# Tuning a minibinder against a WXG100 protein

How do you cover a long, oily protein surface that has charges scattered along it? That is the problem posed by this helical site on a WXG100 family type VII secretion target from Clostridium. Leucines and aromatic rings lie close to glutamates and lysines, and an 84-residue minibinder must accommodate both with its two helices.

Target sequence: MAGIKNSNFYVEMENIKELSNTFNDEIEKLTELFLDLEKEISNIESNEGWVGKSYDSFKGKFEEWKLDYLQRLAEILQLKQYLEEVAALTEGLIEERDQLPNYLEV

Starting binder: LLELLIEVHKTGLKELLEIIDEIESDIKTGEIDDELGKKQARIIVKKMKAIAKAIKEAIKEDKKELEKVKKELEEGENNDNSNN

This is the structural model for those sequences.
């Protein structure tokens, strides 16, 4: 009952590989756009053109949104990297022996 | 994992669009009545819409990758179960 099926492992490996390529492209595009927006926010604050309650509301909501969104993306990256490490270790074990140790619970 | 990424993008897009709508409403209703302030707010909206477009494209690409993975699962399963 508690056996691990090899077919699910290979599907997870393919998911990790495909996510890595797509994720890097998405992060590069978003980083450029965020930097461009941050420049304009800096310009607004230096020139004090857009001020008042409307700007304060925008700034507060945008910064909160940005930090939350970027943190969630960073968590996905960390999970991806962890799964890639597990997949590499499991691949090496399969090549040496077909037996999976029962004590591999981390 | 692709499903989690898609949900993060969808939530981020929805919330970003809400912020954009608030800025556009503030311009329309006159909450931003300074001409330099309106100009700056319009520039911010344009840049935020560029970010929203990039997130929409990321969702589209992630869905394509997810469908590819689902097909690979089905093909592997069919090969193993053809004798049942």
């Amino acid at each position: 009952m508690a056996g691990i099926k090899n077919s699910n492992f290979y599907v997870e490996m393919e998911n990790i590989k495909e996510l890595s390529n797509t994720f890097n492209d998405e992060i590069e595009k978003l980083t450029e756009l965020f930097l461009d927006l941050e420049k304009e926010i800096s310009n607004i604050e230096s020139n004090e053109g857009w001020v008042g309650k409307s700007y304060d509301s925008f700034k507060g909501k945008f910064e909160e949104w940005k930090l939350d969104y970027l943190q969630r993306l960073a968590e996905i990256l960390q999970l991806k990297q962890y799964l890639e490490e597990v997949a590499a270790l499991t691949e090496g074990l399969i090549e040496e022996r077909d037996q999976l140790p029962n004590y591999l619970e981390v | 994992l692709l499903e989690l990424l898609i949900e993060v993008h969808k939530t981020g897009l929805k919330e970003l669009l809400e912020i954009i709508d608030e800025i556009e409403s503030d311009i329309k209703t006159g909450e931003i009545d300074d001409e330099l302030g309106k100009k700056q707010a319009r520039i911010i909206v344009k840049k935020m819409k560029a970010i929203a477009k990039a997130i929409k494209e990321a969702i589209k690409e992630d869905k394509k990758e997810l469908e590819k993975v689902k097909k690979e699962l089905e093909e592997g399963e069919n090969n193993d179960n053809s004798n049942n």

All structures and binding effects here are computed, and only experiments could confirm them. Each variant changes the current lead, meaning the best binder design so far, and is compared with it.

## Leu73His

Leu73, late in the binder's second helix, rests against target Val11. Is the Leu73His variant worse at binding than the starting design?

Prediction: No, it's better, and it becomes the current lead. Histidine touches the same valine, so the contacts do not explain the gain.

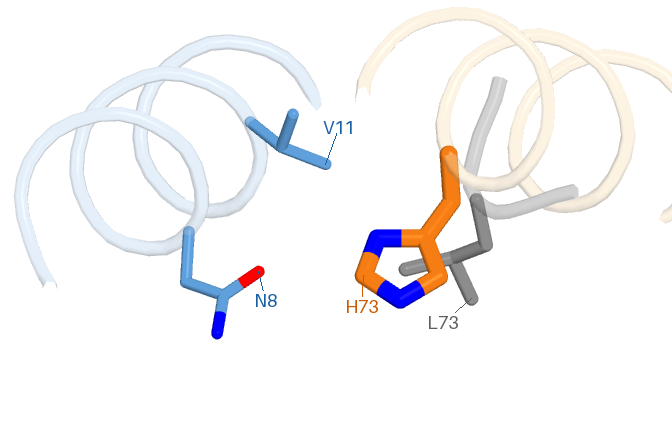
Leu73His beside target Asn8 and Val11, with the old side chain gray, the new one orange and target residues blue. Throughout, dashed lines are the polar contacts of just the one model drawn; only those that persist from model to model count as bonds in the text.

## Asp62Asn

Binder Asp62, in the second helix, sits near another negative charge, target Glu26. Is Asp62Asn bad news for binding?

Prediction: No, it's neutral news, and the lead stays. Asparagine replaces the repulsion with a hydrogen bond to Glu26, which apparently is not enough alone.

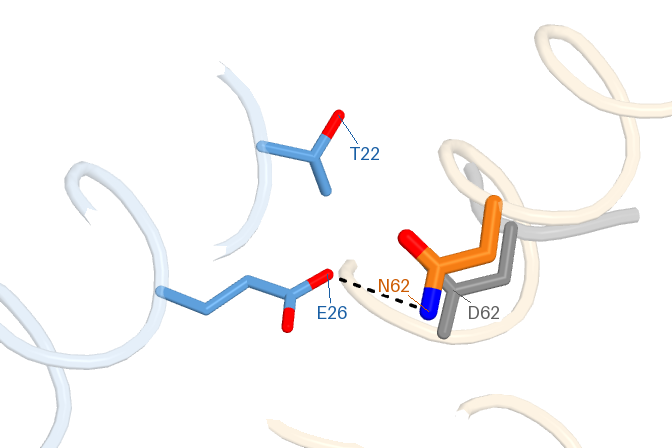
Asp62Asn beside target Thr22 and Glu26.

## Leu1Ile/Leu16Val

At the binder's tip, Leu1 touches target Leu19, Leu79 and Lys80, while Leu16 in the first helix meets target Trp65. Would Leu1Ile/Leu16Val outcompete the current lead?

Prediction: No, plausibly it would lose, so it is dropped. Ile1 trades target Lys80 for Leu83. Val16 still reaches Trp65, but binder Ile19 and Ile55 lose that ring. Looser packing there may be the cost, though neither change is isolated.

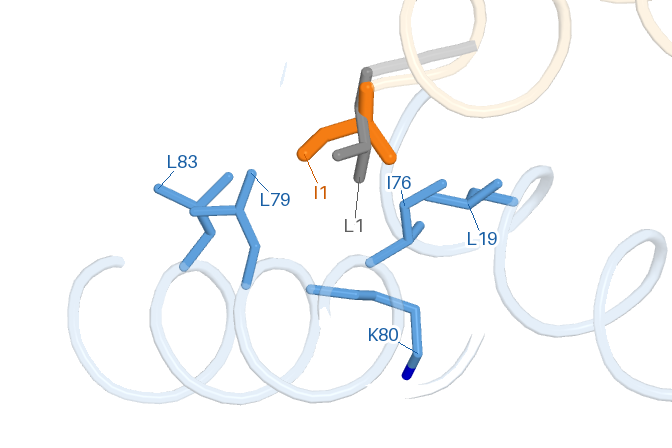
Leu1Ile among target Leu19, Leu79, Lys80 and Leu83.

## Gly12Ala/Asp62Asn/Glu65Gln

Binder Gly12 hydrogen-bonds through its backbone to target Trp65, while binder Asp62 and Glu65 face like charges on target Glu26 and Glu18. Would Gly12Ala/Asp62Asn/Glu65Gln make a stronger or weaker binder?

Prediction: Stronger, and all three changes are kept. Ala12 retains the backbone bond and nestles against target Trp65 and Tyr69. Asn62 hydrogen-bonds to Glu26, and Gln65 to target Thr22 and the Glu18 backbone. Added packing and reduced repulsion may both contribute.

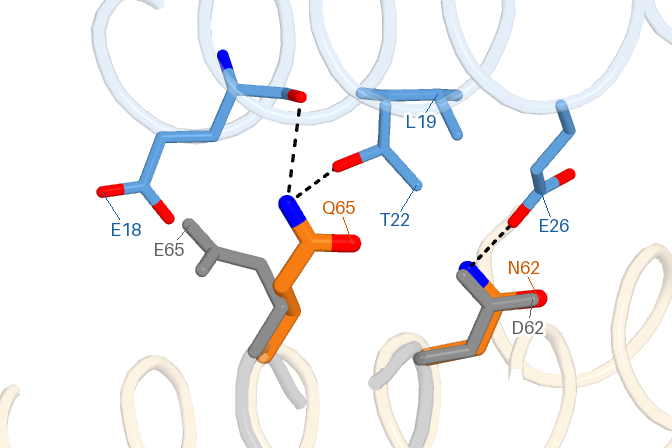
Glu65Gln and Asp62Asn facing target Glu18, Thr22 and Glu26.

## Ile51Lys

Ile51, midway along the binder's second helix, lies against target Leu33 and Phe34. Would you expect Ile51Lys to destabilise the complex?

Prediction: Yes, the complex is likely destabilised severely, and the lead stands. Lys51 touches target Leu33 and Leu37 but loses Phe34, and binder Ala12 and Ile55 lose their packing with target Trp65. Placing a charge among these hydrocarbons probably costs it water without supplying a partner.

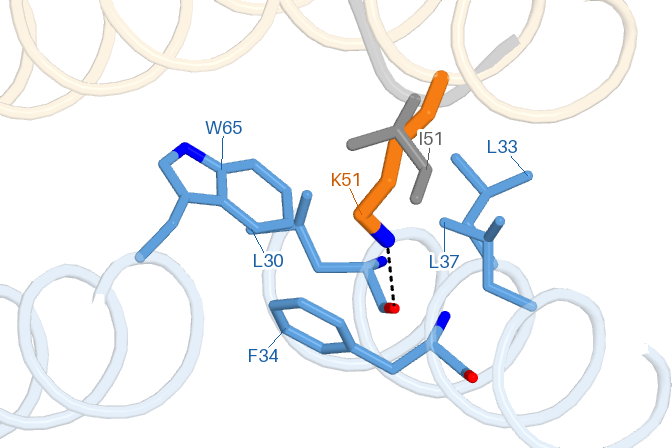
Ile51Lys among target Leu33, Phe34, Leu37 and Trp65.

## Gln40Asn

Binder Gln40 touches target Ile44 and Gly49 and hydrogen-bonds to the backbone of Trp50 in the target's loop. How does Gln40Asn bind compared with the current lead?

Prediction: It binds about as well, and is not adopted. The shorter amide bonds to the Gly49 backbone instead, as does the backbone of binder Gly37, while binder Met48 loses target Leu37. Gains and losses may cancel.

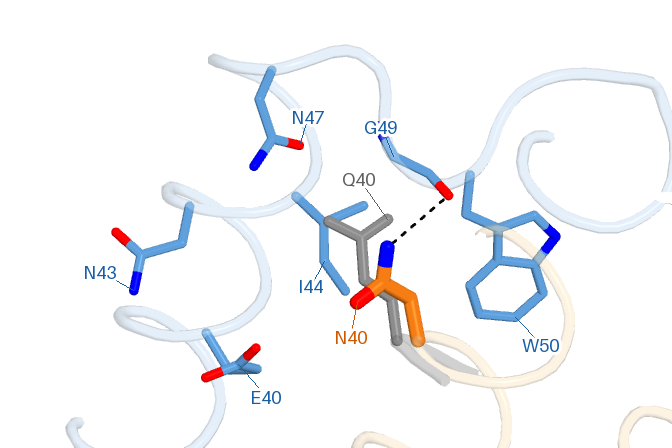
Gln40Asn near target Ile44, Gly49 and Trp50.

## Leu36Lys/Gly37Ala

Early in the second helix, binder Leu36 rests on target Gly49, and binder Gly37 only grazes Gly49 and Trp50. Is Leu36Lys/Gly37Ala worse at binding than the current lead?

Prediction: No, they're comparable, so the lead is unchanged. Lys36 adds a hydrogen bond to the target Asn47 backbone, and Ala37 sets its methyl against Trp50. These extra contacts bring no clear benefit here.

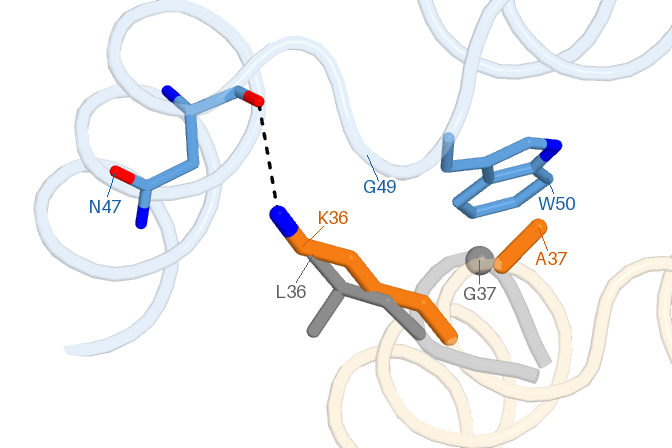
Leu36Lys and Gly37Ala beside target Asn47, Gly49 and Trp50.

## Gly37Ala/Met48Leu/Gln65Glu

In the binder, Gly37 skims the target's loop, Met48 meets target Leu37 and Phe58, and Gln65 hydrogen-bonds to target Glu18 and Thr22. Is Gly37Ala/Met48Leu/Gln65Glu bad news for binding?

Prediction: Yes, binding suffers, and the variant is dropped. Ala37 gains target Trp50, but Leu48 exchanges both partners for target Phe62. Glu65 gives up the hydrogen bonds and restores repulsion with Glu18. Either disturbance could account for the decline.

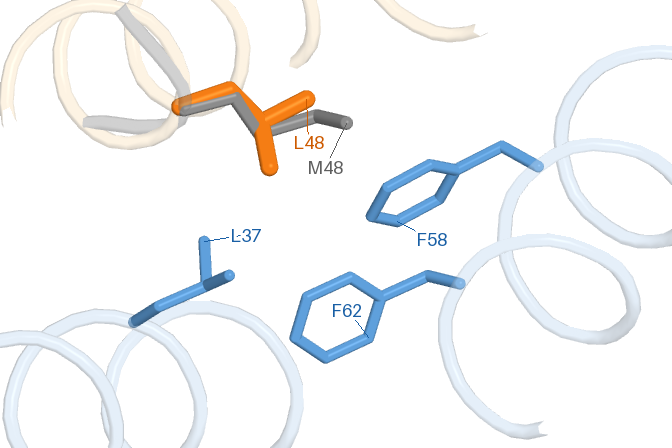
Met48Leu among target Leu37, Phe58 and Phe62.

## His9Ile/Ile19Tyr/Met48His

Binder His9 hydrogen-bonds to target Glu26 and Tyr69. Binder Ile19 covers target Lys61 and Trp65, and binder Met48 covers target Leu37 and Phe58. Would His9Ile/Ile19Tyr/Met48His outcompete the current lead?

Prediction: No, plausibly it would lose by a wide margin, and nothing is kept. Ile9 touches target Ile76 but cannot make histidine's hydrogen bonds. Tyr19 and His48 both reach target Phe62 and Trp65, and His48 loses Phe58. Lost bonds, crowding and a polar ring in an oily patch are all possible causes.

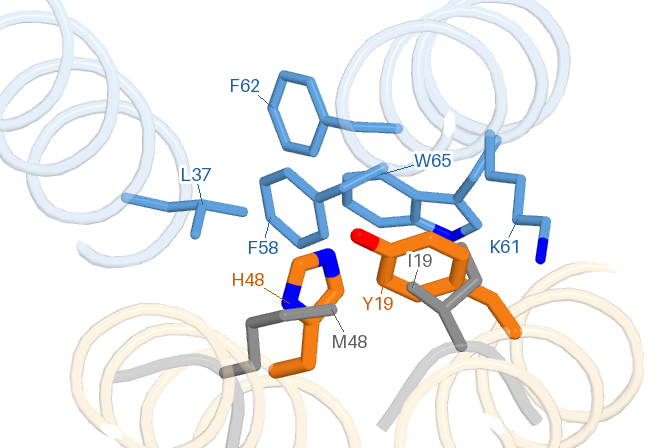
Ile19Tyr and Met48His near target Phe58, Lys61, Phe62 and Trp65.

## Gln40Asn/Glu61Val

Binder Gln40 bonds to the target Trp50 backbone, while Glu61, farther along the same helix, hardly reaches target Thr22. Would you call Gln40Asn/Glu61Val a stronger or weaker binder?

Prediction: Stronger, and it becomes the lead. Asn40 again bonds to the target Gly49 backbone, and Val61 settles against Thr22. Since Gln40Asn alone is neutral on the same lead, valine seems to make the difference, alone or with Asn40. It may help by removing a charge near the target's glutamates.

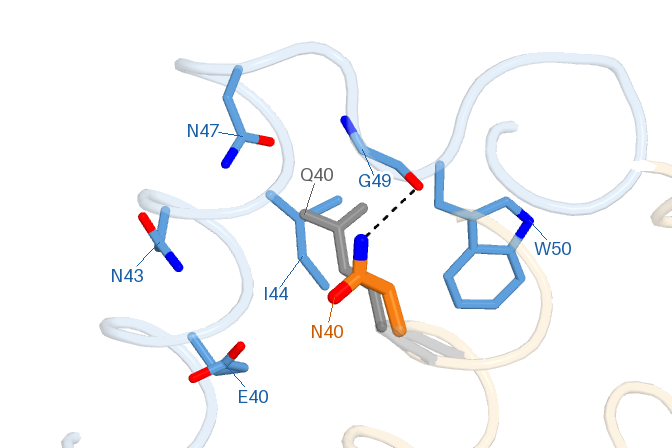
Gln40Asn beside target Ile44, Asn47, Gly49 and Trp50.

## Glu77Gly

Glu77, at the far end of the binder's second helix, has no lasting contact with the target. Would you expect Glu77Gly to destabilise the complex?

Prediction: No, stability likely stays the same, and the lead keeps Glu77. Glycine finds no partner either. It tends to loosen helices, but that probably matters little beyond the interface.

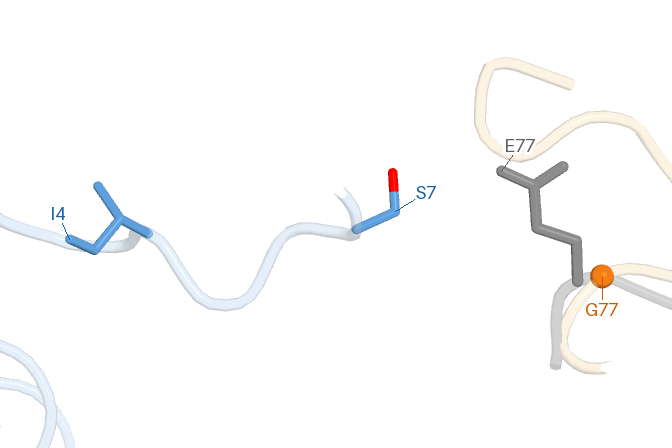
Glu77Gly with target Ile4 and Ser7.

## Leu1Ile/Leu36Lys/Gly37Ala

Binder Leu1 now touches target Ile16, Leu19, Leu79 and Lys80. Binder Leu36 and Gly37 meet target Gly49, the latter through a backbone hydrogen bond. How does Leu1Ile/Leu36Lys/Gly37Ala bind compared with the current lead?

Prediction: It binds more tightly, and all three changes carry forward. Ile1 adds target Ile76, Lys36 bonds to the target Asn47 backbone, and Ala37 adds target Trp50, although binder Asp26 loses target Ser54. Each change has appeared in a neutral or losing variant, which suggests that their value depends on the surrounding sequence.

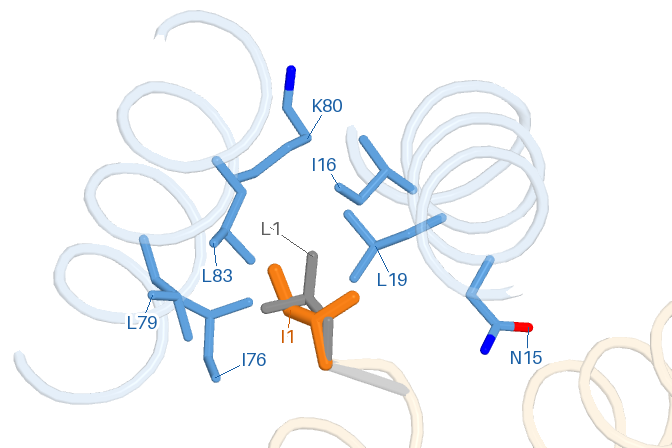
Leu1Ile among target Ile16, Leu19, Ile76, Leu79 and Lys80.

## Val61Tyr/Gln65Lys

In this lead, binder Val61 only brushes target Thr22, and binder Gln65 hydrogen-bonds to Thr22 and the target Glu18 backbone. Is Val61Tyr/Gln65Lys worse at binding?

Prediction: Yes, worse, so it is set aside. Tyr61 leans on Thr22 and Lys65 forms a salt bridge with Glu18, but glutamine's hydrogen bonds vanish and binder Lys68 loses its own bridge to Glu18. The new ion pair may merely displace an existing one.

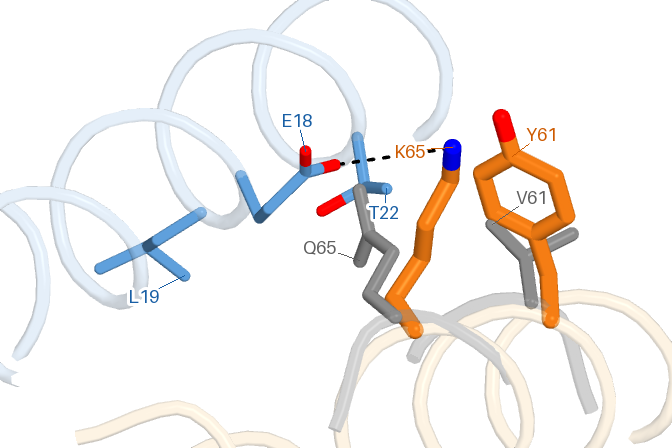
Gln65Lys and Val61Tyr facing target Glu18, Leu19 and Thr22.

## Lys36Glu/Asn40Asp/Ile44Val

Binder Lys36 and Asn40 bond to the target backbone at Asn47 and Gly49. Binder Ile44 sits among target Leu37, Glu40, Ile44, Trp50 and Phe58. Is Lys36Glu/Asn40Asp/Ile44Val bad news for binding?

Prediction: No, it's neutral news, and the lead stays. Both hydrogen bonds go, Asp40 lies against the target's loop near the like charge of Glu40, and Val44 keeps only Leu37, Trp50 and Phe58. That remaining hydrophobic packing may be what matters most here.

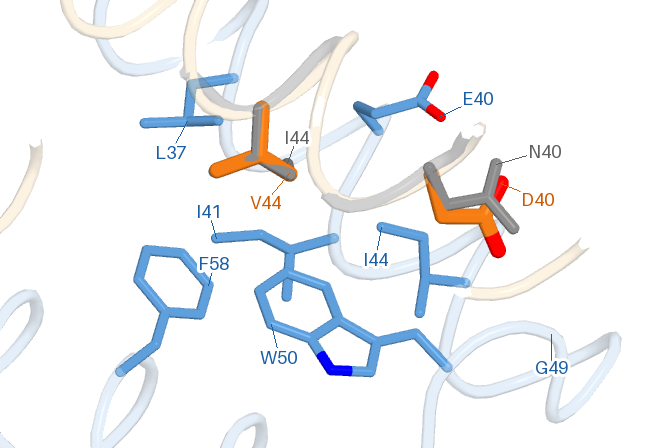
Ile44Val and Asn40Asp near target Leu37, Glu40, Trp50 and Phe58.

## Leu2Phe/Ile32Leu/Ala50Met

Binder Leu2 touches target Asn15 and Leu19, Ile32 in the binder's loop touches target Trp50 and Ser54, and binder Ala50 scarcely meets target Leu33. Would Leu2Phe/Ile32Leu/Ala50Met outcompete the current lead?

Prediction: No, plausibly it would lose, and it is discarded. Phe2 shifts from Asn15 to target Glu18, Leu32 loses Ser54, and Met50 reaches Leu33. Binder Ile1 and Leu5 lose target Ile16 and Leu19 respectively, so the bulky ring may unsettle its neighbours, though its effect is not isolated.

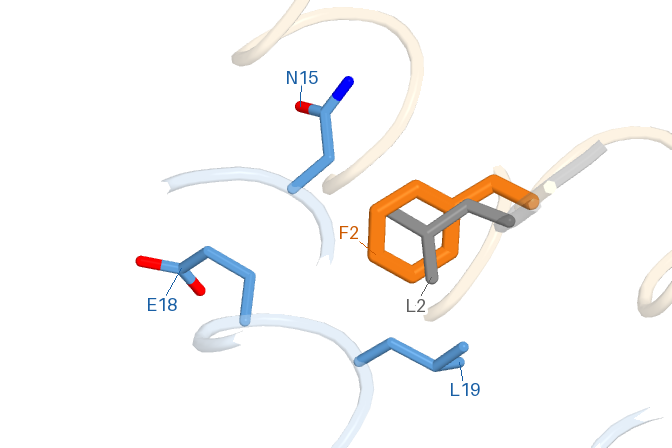
Leu2Phe beside target Asn15, Glu18 and Leu19.

## Leu2Ser

Leu2 opens the binder's first helix, against target Asn15 and Leu19. Would Leu2Ser give a stronger or weaker binder?

Prediction: Much weaker, so leucine stays. Serine holds no steady contact, and binder Ile1 and Leu5 again lose target Ile16 and Leu19. Leucine probably supports a hydrophobic cluster that a small polar side chain cannot maintain.

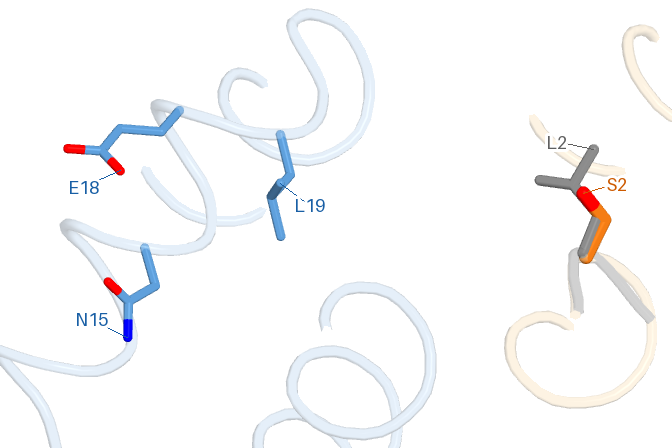
Leu2Ser beside target Asn15, Glu18 and Leu19.

## Ile19Asp/Val69Ser

Binder Ile19 lies across target Lys61 and Trp65, and binder Val69 against target Val11, Glu14 and Asn15. Would you expect Ile19Asp/Val69Ser to destabilise the complex?

Prediction: Yes, the complex is likely destabilised, and the lead stands. Asp19 loses Trp65 and touches Lys61 without forming a salt bridge. Ser69 trades its packing for a hydrogen bond to Asn15. Both changes remove nonpolar surface, a likely reason for the loss.

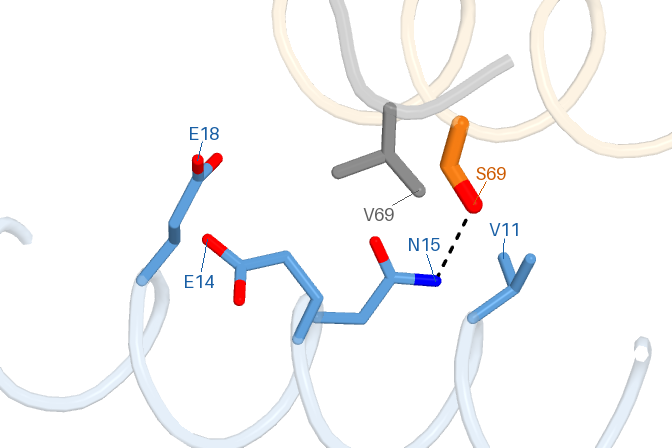
Val69Ser near target Val11, Glu14 and Asn15.

## What this target wants from a binder

The best design overall comes from the Leu1Ile/Leu36Lys/Gly37Ala variant, which also inherits Gly12Ala, Gln40Asn, Glu61Val, Asp62Asn, Glu65Gln and Leu73His. It is predicted to bind far better than the start, with a confidently modelled interface.

Final binder: ILELLIEVHKTALKELLEIIDEIESDIKTGEIDDEKAKKNARIIVKKMKAIAKAIKEAIKVNKKQLEKVKKEHEEGENNDNSNN

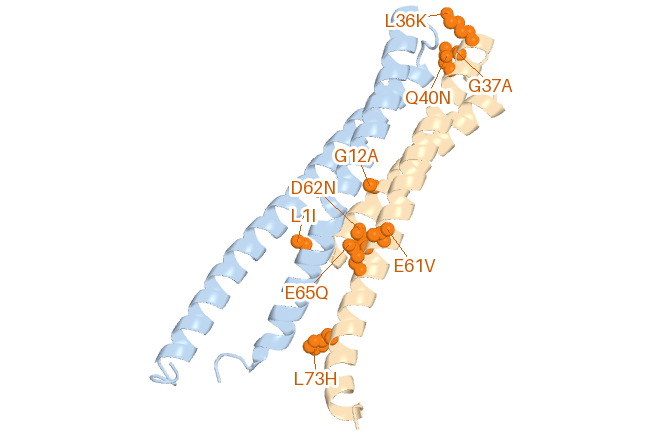
The final complex, with the target pale blue, the binder pale orange and side chains that differ from the start as orange spheres.

The predictions favor aliphatic side chains along both binder helices. Binder Ile1, Leu2 and Leu5 gather around target Leu19, and binder Ala12, Leu16, Ile19 and Ile55 around target Trp65. Binder Ile44, Met48 and Ile51 cover the patch formed by target Leu33, Phe34, Leu37, Trp50 and Phe58. The clearest single-change evidence supports hydrophobic residues at binder positions 2 and 51.

Opposite target Glu18, Thr22 and Glu26, the favored design uses neutral hydrogen-bonding groups at binder positions 9, 62 and 65, with valine at 61. Histidine is favored over leucine at binder position 73, while 36 and 40 tolerate several side chains.

The predictions argue against a charge at binder position 51 or a small polar residue at 2. Less certainly, because the evidence comes from combined changes, they discourage charges at 19 and 65, replacing His9 or Met48, and adding bulky rings at 2, 19 or 61.